Minibinder variants against a DUF2383 domain-containing protein

Target, a DUF2383 domain-containing protein: MTSAVQDVKSRIDAIEQSYEFFLAYAAQGLTTDEGAKSGADLRDFLAKMEGALDGLAEAVEEAVGPAEPEAPWREMVDVVRADAGAALAAIRLVSAQAGVSSRLIDNLNANIHLRALLTDLFLVDELVG

Starting binder: QSPSDPTPEGIELFRKALIKAYKRYGNRENFKANLAIVFQIQERRLIKKGLSLKPLEEIDKELKAMDQ

This is the structural model for those sequences.
């Protein structure tokens, strides 16, 4: 496995772990993350998600390389870029809030761009490397 | 251990989180879509490790029983 493929797999894992934590956080009924034990973890996972999303399409493009099936992969990279960019905007908006409730995270989890990205990455993870 | 681990301990953490979320949001369509995604994540992890899907099948049965 190349270093570029390892980076993509690591980013996918970080996104998936964060999404699973968000589901658990949404279930806790917290009105804020401030002062809650899981609130510090929430902020860590929001940062982890942001870091994994930022530059994700470029990481996929690097891992695929110039010799792979040209148009379908280029189109898929463009899909990932659009979905990751939209998901990143949602993550940044939530991260910017002074308090992050379980209800807000339930709404984040429902974000169509974030879910679309996750299913994009099921294909990417299967085919890259 | 994290809920994403395909170990018995990780699957139990995943189950507990899902039961709790299902009690709060199980009647919402957007939550059902979220549930499908996290099941797919866990399914793929088990398959990659060559492990049985039976623990996820048991969780699915448990959640469906909560609907009734």
């Amino acid at each position: 496995m190349t270093s570029a493929v390892q980076d993509v797999k690591s980013r996918i894992d970080a996104i998936e772990q964060s999404y699973e934590f968000f589901l658990a956080y949404a279930a806790q009924g917290l009105t804020t993350d401030e002062g809650a034990k899981s609130g510090a973890d929430l902020r860590d996972f929001l940062a982890k998600m942001e870091g994994a999303l930022d530059g994700l399409a470029e990481a996929v493009e690097e891992a695929v390389g110039p010799a792979e099936p040209e148009a379908p992969w280029r189109e898929m990279v463009d899909v990932v870029r659009a979905d990751a960019g939209a998901a990143l905007a949602a993550i940044r908006l939530v991260s910017a809030q002074a308090g992050v409730s379980s209800r807000l995270i339930d709404n984040l989890n429902a974000n169509i761009h974030l879910r679309a990205l996750l299913t994009d990455l099921f294909l990417v993870d299967e085919l890259v490397g | 251990q994290s809920p994403s681990d395909p170990t018995p301990e990780g699957i139990e953490l995943f189950r507990k989180a899902l039961i709790k979320a299902y009690k709060r949001y199980g009647n919402r369509e957007n939550f059902k879509a979220n549930l499908a995604i996290v099941f797919q994540i866990q399914e793929r992890r088990l398959i990659k490790k060559g492990l049985s899907l039976k623990p996820l099948e048991e969780i699915d049965k448990e959640l469906k029983a909560m609907d009734q």

All structures and outcomes described here were computed predictions, and none was verified by measurement.

Round 1. The binder received methionine in place of Phe31, which touched target Leu23, and histidine in place of Ile37, which lay against target Tyr19, Arg115 and Leu118. The variant ranked lower than the starting design, which remained the incumbent. Both new residues kept the same partners. Polar histidine may have suited this largely nonpolar patch poorly, though neither substitution was tested alone.

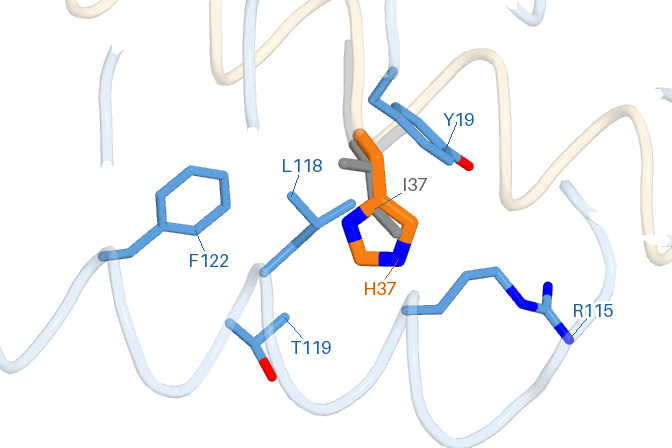
Binder Ile37 (old side chain, gray) changed to histidine (new, orange), with target Tyr19, Arg115 and Leu118 (blue). Each close-up shows one of several predicted models, with close polar atoms joined by dashes; the text goes by what most predictions agree on, which may be fewer bonds.

Round 2. Aspartate went in place of binder Ala33, which rested on target Arg115, and tryptophan in place of Ile37, beside target Tyr19, Arg115 and Leu118. This pair ranked lower. Asp33 only grazed Arg115, despite their opposite charges. Trp37 additionally reached target Thr119 and Phe122, but contacts along the binder's first helix were rearranged, suggesting that its bulk shifted the fit.

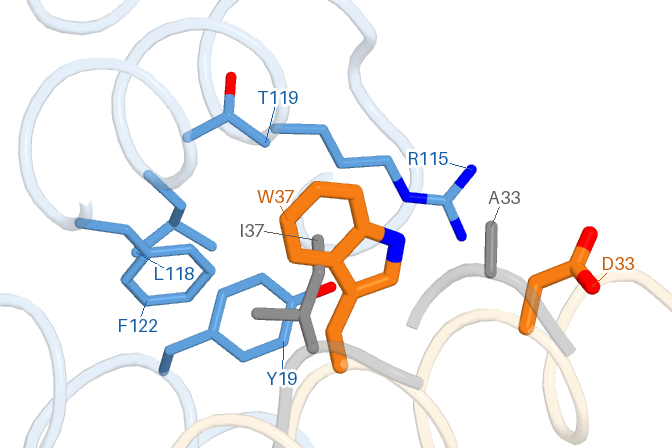
Binder Trp37 and Asp33, with target Tyr19, Arg115 and Phe122.

Round 3. Histidine was put in place of Arg28, a binder loop residue salt-bridged to target Asp106. The design ranked lower. His28 made no lasting target contact, probably because this shorter, mostly neutral side chain could not replace the charge pair.

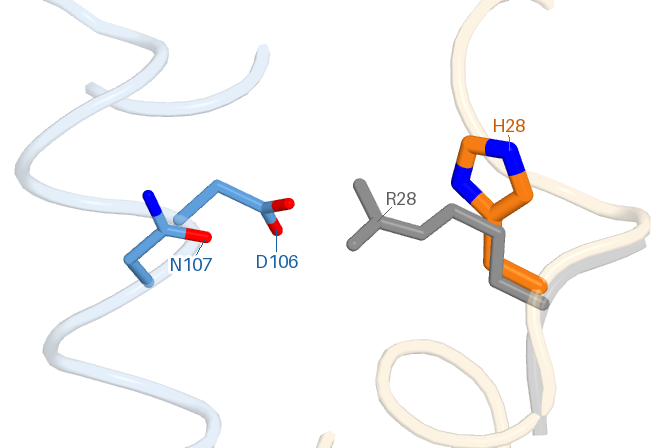
Histidine in place of binder Arg28, with target Asp106 and Asn107.

Round 4. The binder took asparagine in place of Tyr25 and tyrosine in place of Arg44. Tyr25 had touched target Ala26 and Asp106, hydrogen-bonding to the Ala26 backbone; Arg44 had touched target Phe122 and paired with Glu16 and Asp125. The result ranked below the incumbent. Asn25 bonded to the backbone of target Ala27, while Tyr44 kept only Phe122. Losing either the ring at 25 or the salt bridges could have been responsible.

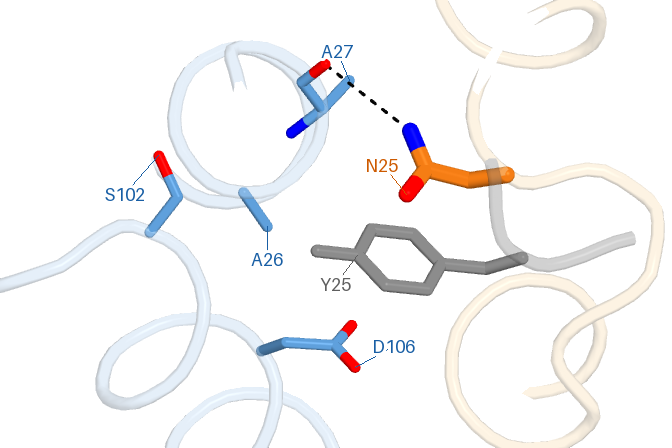
Asparagine in place of binder Tyr25, with target Ala26, Ala27 and Asp106.

Round 5. Serine in place of binder Ala17, which touched target Ala24, accompanied tryptophan in place of Ile37, at the target's Tyr19 patch. The variant ranked far lower. It could not be placed reliably on the target, so no contacts were available to explain the drop.

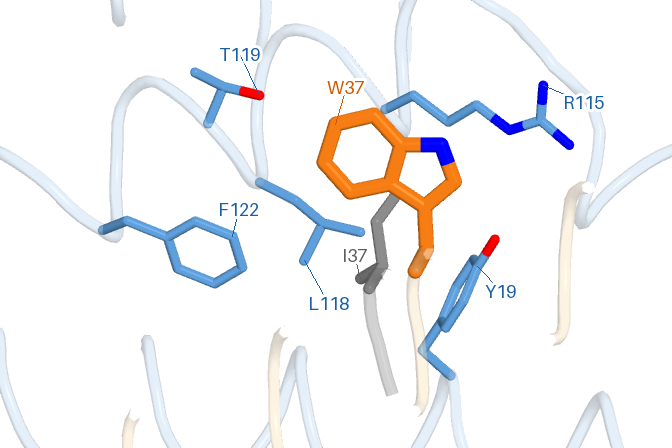
Tryptophan in place of binder Ile37, with target Tyr19, Arg115 and Leu118.

Round 6. The binder substitutions were leucine in place of Val38, which sat against target Tyr19 and Leu23, and phenylalanine in place of Ile59, a third-helix residue without a regular target partner. Together they ranked lower. Leu38 also reached target Glu20, and Phe59 stayed off the interface. Binder Ala21 and Ala33 lost their contacts, so the longer leucine may have nudged the helices, although Phe59 could also have disturbed the fold.

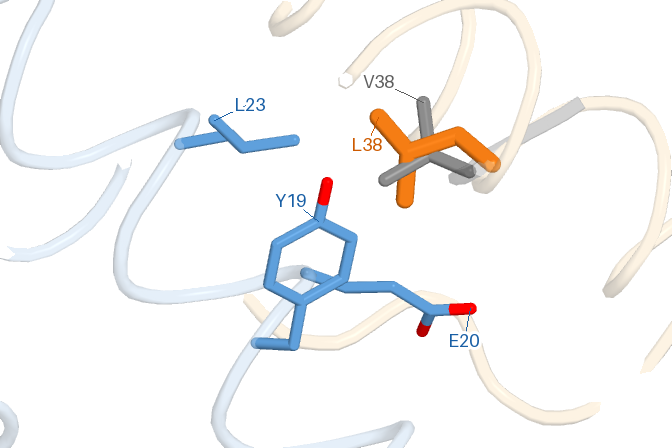
Leucine in place of binder Val38, with target Tyr19, Glu20 and Leu23.

Round 7. Phenylalanine went in place of binder Tyr25, which contacted target Ala26 and Asp106, and lysine in place of Gln40, which lay on target Phe122. The design ranked far higher and became the incumbent. Phe25 lost the backbone hydrogen bond but kept both neighbors and added target Ala27; Lys40 stayed on Phe122. The ring may have settled better without its hydroxyl, and lysine may have complemented the acidic target surface. Their contributions were not separated.

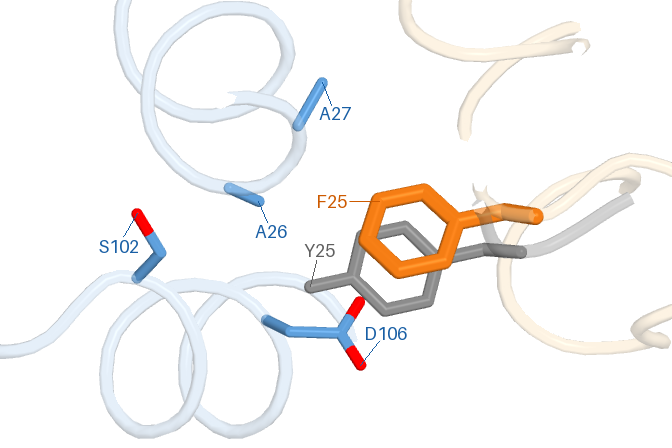
Phenylalanine in place of binder Tyr25, with target Ala26, Ala27 and Asp106.

Round 8. Methionine was put in place of Pro3, a binder loop residue with no consistent target contact. Ranking higher, this variant became the incumbent. Met3 lay against target Glu20, while binder Ser4 gained contact with target Gln17 and binder Arg45 a salt bridge to target Asp13. The long, flexible side chain probably helped the loop reach the target helix.

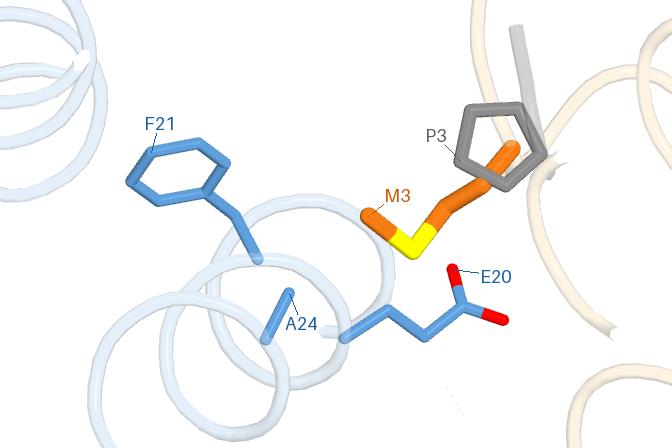
Methionine in place of binder Pro3, with target Glu20, Phe21 and Ala24.

Round 9. The binder received glycine in place of both Ala33, which touched target Arg115, and Arg44, which now met target Phe122, Asp125 and Glu126. It ranked far lower. No dependable arrangement of the complex emerged. Two glycines plausibly loosened the second helix as well as removing side-chain contacts.

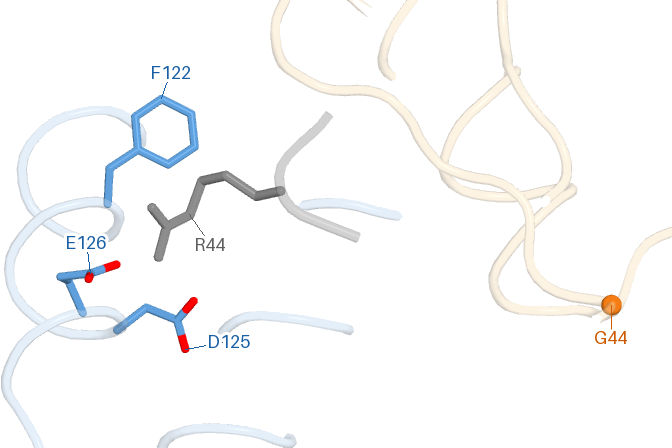
Glycine in place of binder Arg44, overlaid on the earlier design's pose, with target Phe122, Asp125 and Glu126.

Round 10. Tryptophan was tried alone in place of binder Ile37, still against target Tyr19, Arg115 and Leu118. The substitution ranked far below the incumbent. Trp37 again added target Thr119 and Phe122, but binder Ala33 left Arg115 and the salt bridges shifted. The large ring apparently gained its contacts at the expense of the surrounding fit.

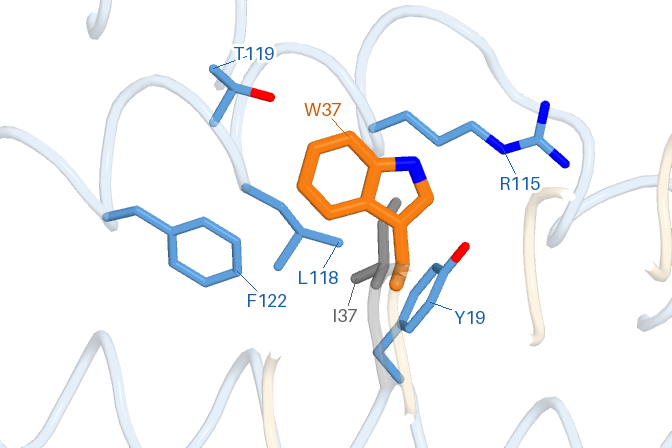
Tryptophan in place of binder Ile37, with target Tyr19, Thr119 and Phe122.

Round 11. Leucine went in place of binder Ile37, on that same patch, and glutamate in place of Arg44, which touched target Phe122 and paired with Asp125 and Glu126. This combination ranked far lower. Leu37 no longer reached target Leu118, and Glu44 sat near the negative Glu126. Poorer packing and charge repulsion may both have contributed.

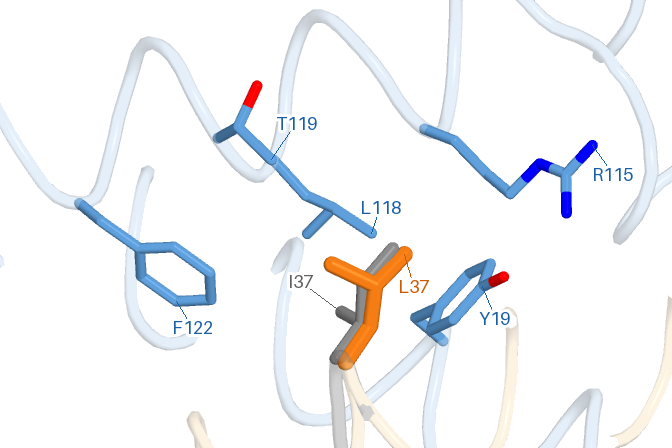
Leucine in place of binder Ile37, with target Tyr19, Arg115 and Leu118.

Round 12. The binder took threonine in place of Ser4, which touched target Gln17 and hydrogen-bonded to Glu20, and histidine in place of Arg45, which formed salt bridges with target Asp13 and Glu20. A lower ranking followed. Thr4 kept both neighbors without the hydrogen bond, and His45 hydrogen-bonded to target Glu16. The lost polar interactions were a likely cause.

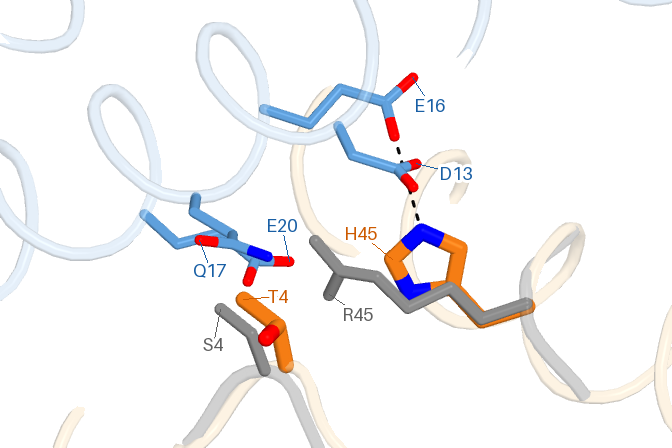
Binder His45 and Thr4, with target Asp13, Glu16, Gln17 and Glu20.

Round 13. Tyrosine was put in place of binder Val38, which now touched target Tyr19, Glu20 and Leu23. The design ranked far lower. Tyr38 kept all three and bonded to the Tyr19 backbone. The binder's first helix gained some contacts, but its Phe25, along with binder Asn30 and Phe31, lost one apiece. As with leucine, extra size seemed to unsettle the interface.

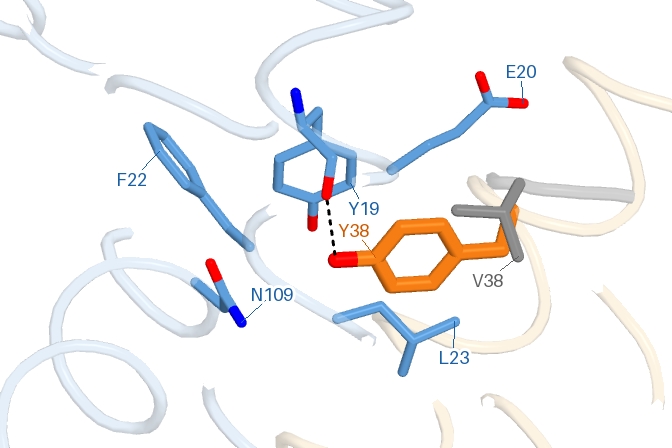
Tyrosine in place of binder Val38, with target Tyr19, Glu20 and Leu23.

Round 14. Leucine in place of binder Lys20, which brushed target Ala27 and Gln28, came with tyrosine in place of Arg44, beside target Phe122, Asp125 and Glu126. The ranking was essentially unchanged, and the incumbent stayed. Leu20 rested more fully on both neighbors, while Tyr44 kept only Phe122. Either those salt bridges were dispensable or the leucine offset their loss.

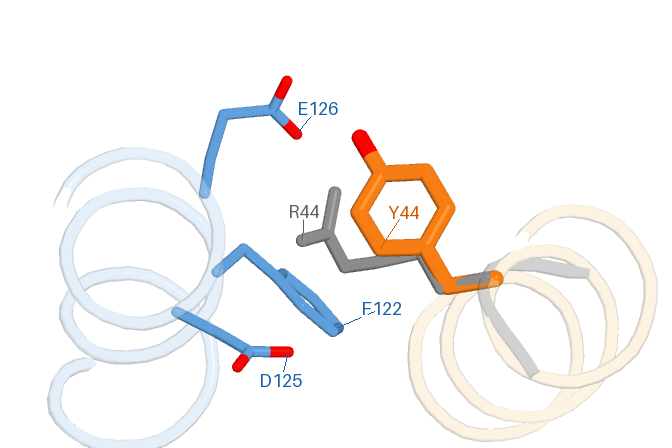
Tyrosine in place of binder Arg44, with target Phe122, Asp125 and Glu126.

Round 15. The binder received lysine in place of Tyr22, which had no persistent target contact, and aspartate in place of Asn30, which touched target Ala110 and hydrogen-bonded to Arg115. The pair ranked higher and was carried forward. Lys22 remained off the interface; Asp30 kept Ala110, lost the hydrogen bond and lay near the like charge of target Asp106. These contacts did not explain the gain.

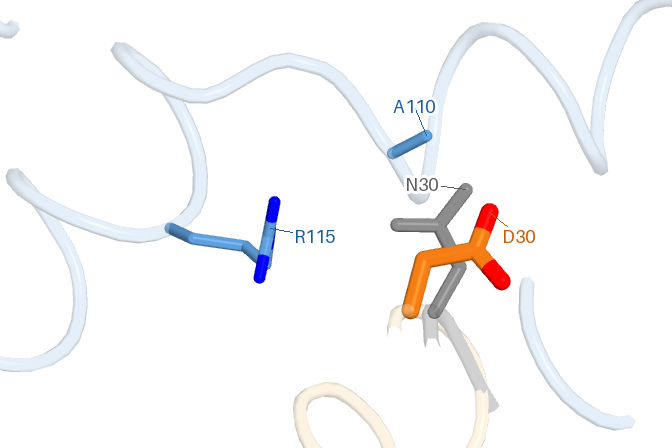
Aspartate in place of binder Asn30, with target Ala110 and Arg115.

Round 16. Arginine went in place of binder Lys20, which skimmed target Ala27 and Gln28, and glycine in place of Ala21, which just reached Ala27. The variant ranked about level with the incumbent and was not adopted. Arg20 made fuller contact with both residues, while Gly21 stayed marginal. This edge of the interface may have mattered little, or the two effects cancelled.

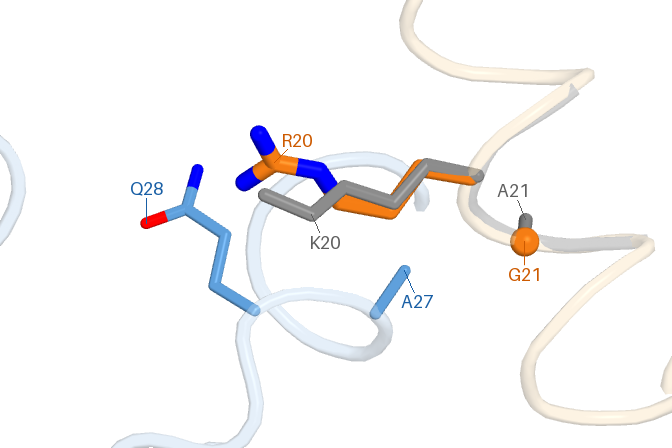
Binder Arg20 and Gly21, with target Ala27 and Gln28.

The best design was that of round 15, carrying Met3, Lys22, Phe25, Asp30 and Lys40. It ranked far higher than the start, and its interface was predicted with confidence.

Final binder: QSMSDPTPEGIELFRKALIKAKKRFGNREDFKANLAIVFKIQERRLIKKGLSLKPLEEIDKELKAMDQ

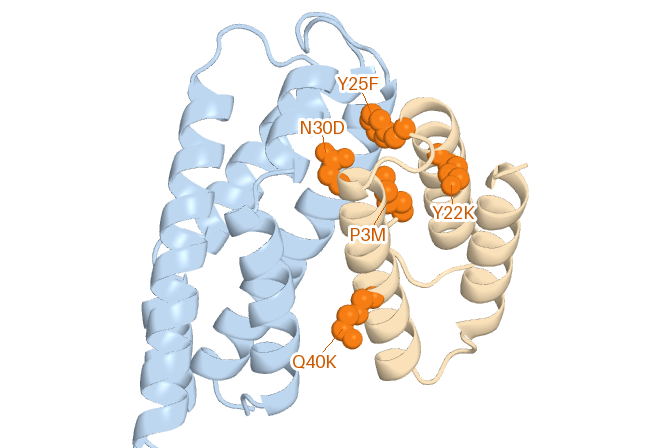
The final complex, with the target pale blue, the binder pale orange and side chains that differ from the start as orange spheres.

Against this target, the predictions favored a second helix with compact, branched hydrophobic residues at its center: binder Ile37 against target Tyr19, Arg115 and Leu118, and binder Val38 against target Tyr19, Glu20 and Leu23. Around them, positive side chains met the target's acids, with binder Arg28 at Asp106, Arg45 at Glu20, and Arg44 and Lys48 at Asp125. Of these charges only Arg28 was tested alone, and tyrosine was tolerated at 44 alongside Leu20. The predictions also favored methionine at binder position 3, near target Glu20 and Ala24, and two binder pairs: Phe25 with Lys40, and Lys22 with Asp30.

They argued against tryptophan at 37 and tyrosine at 38, even though both made new contacts, and against histidine at 28. Paired substitutions gave less certain grounds for avoiding glycines in the second helix, a small polar residue at 25 and a negative charge at 44.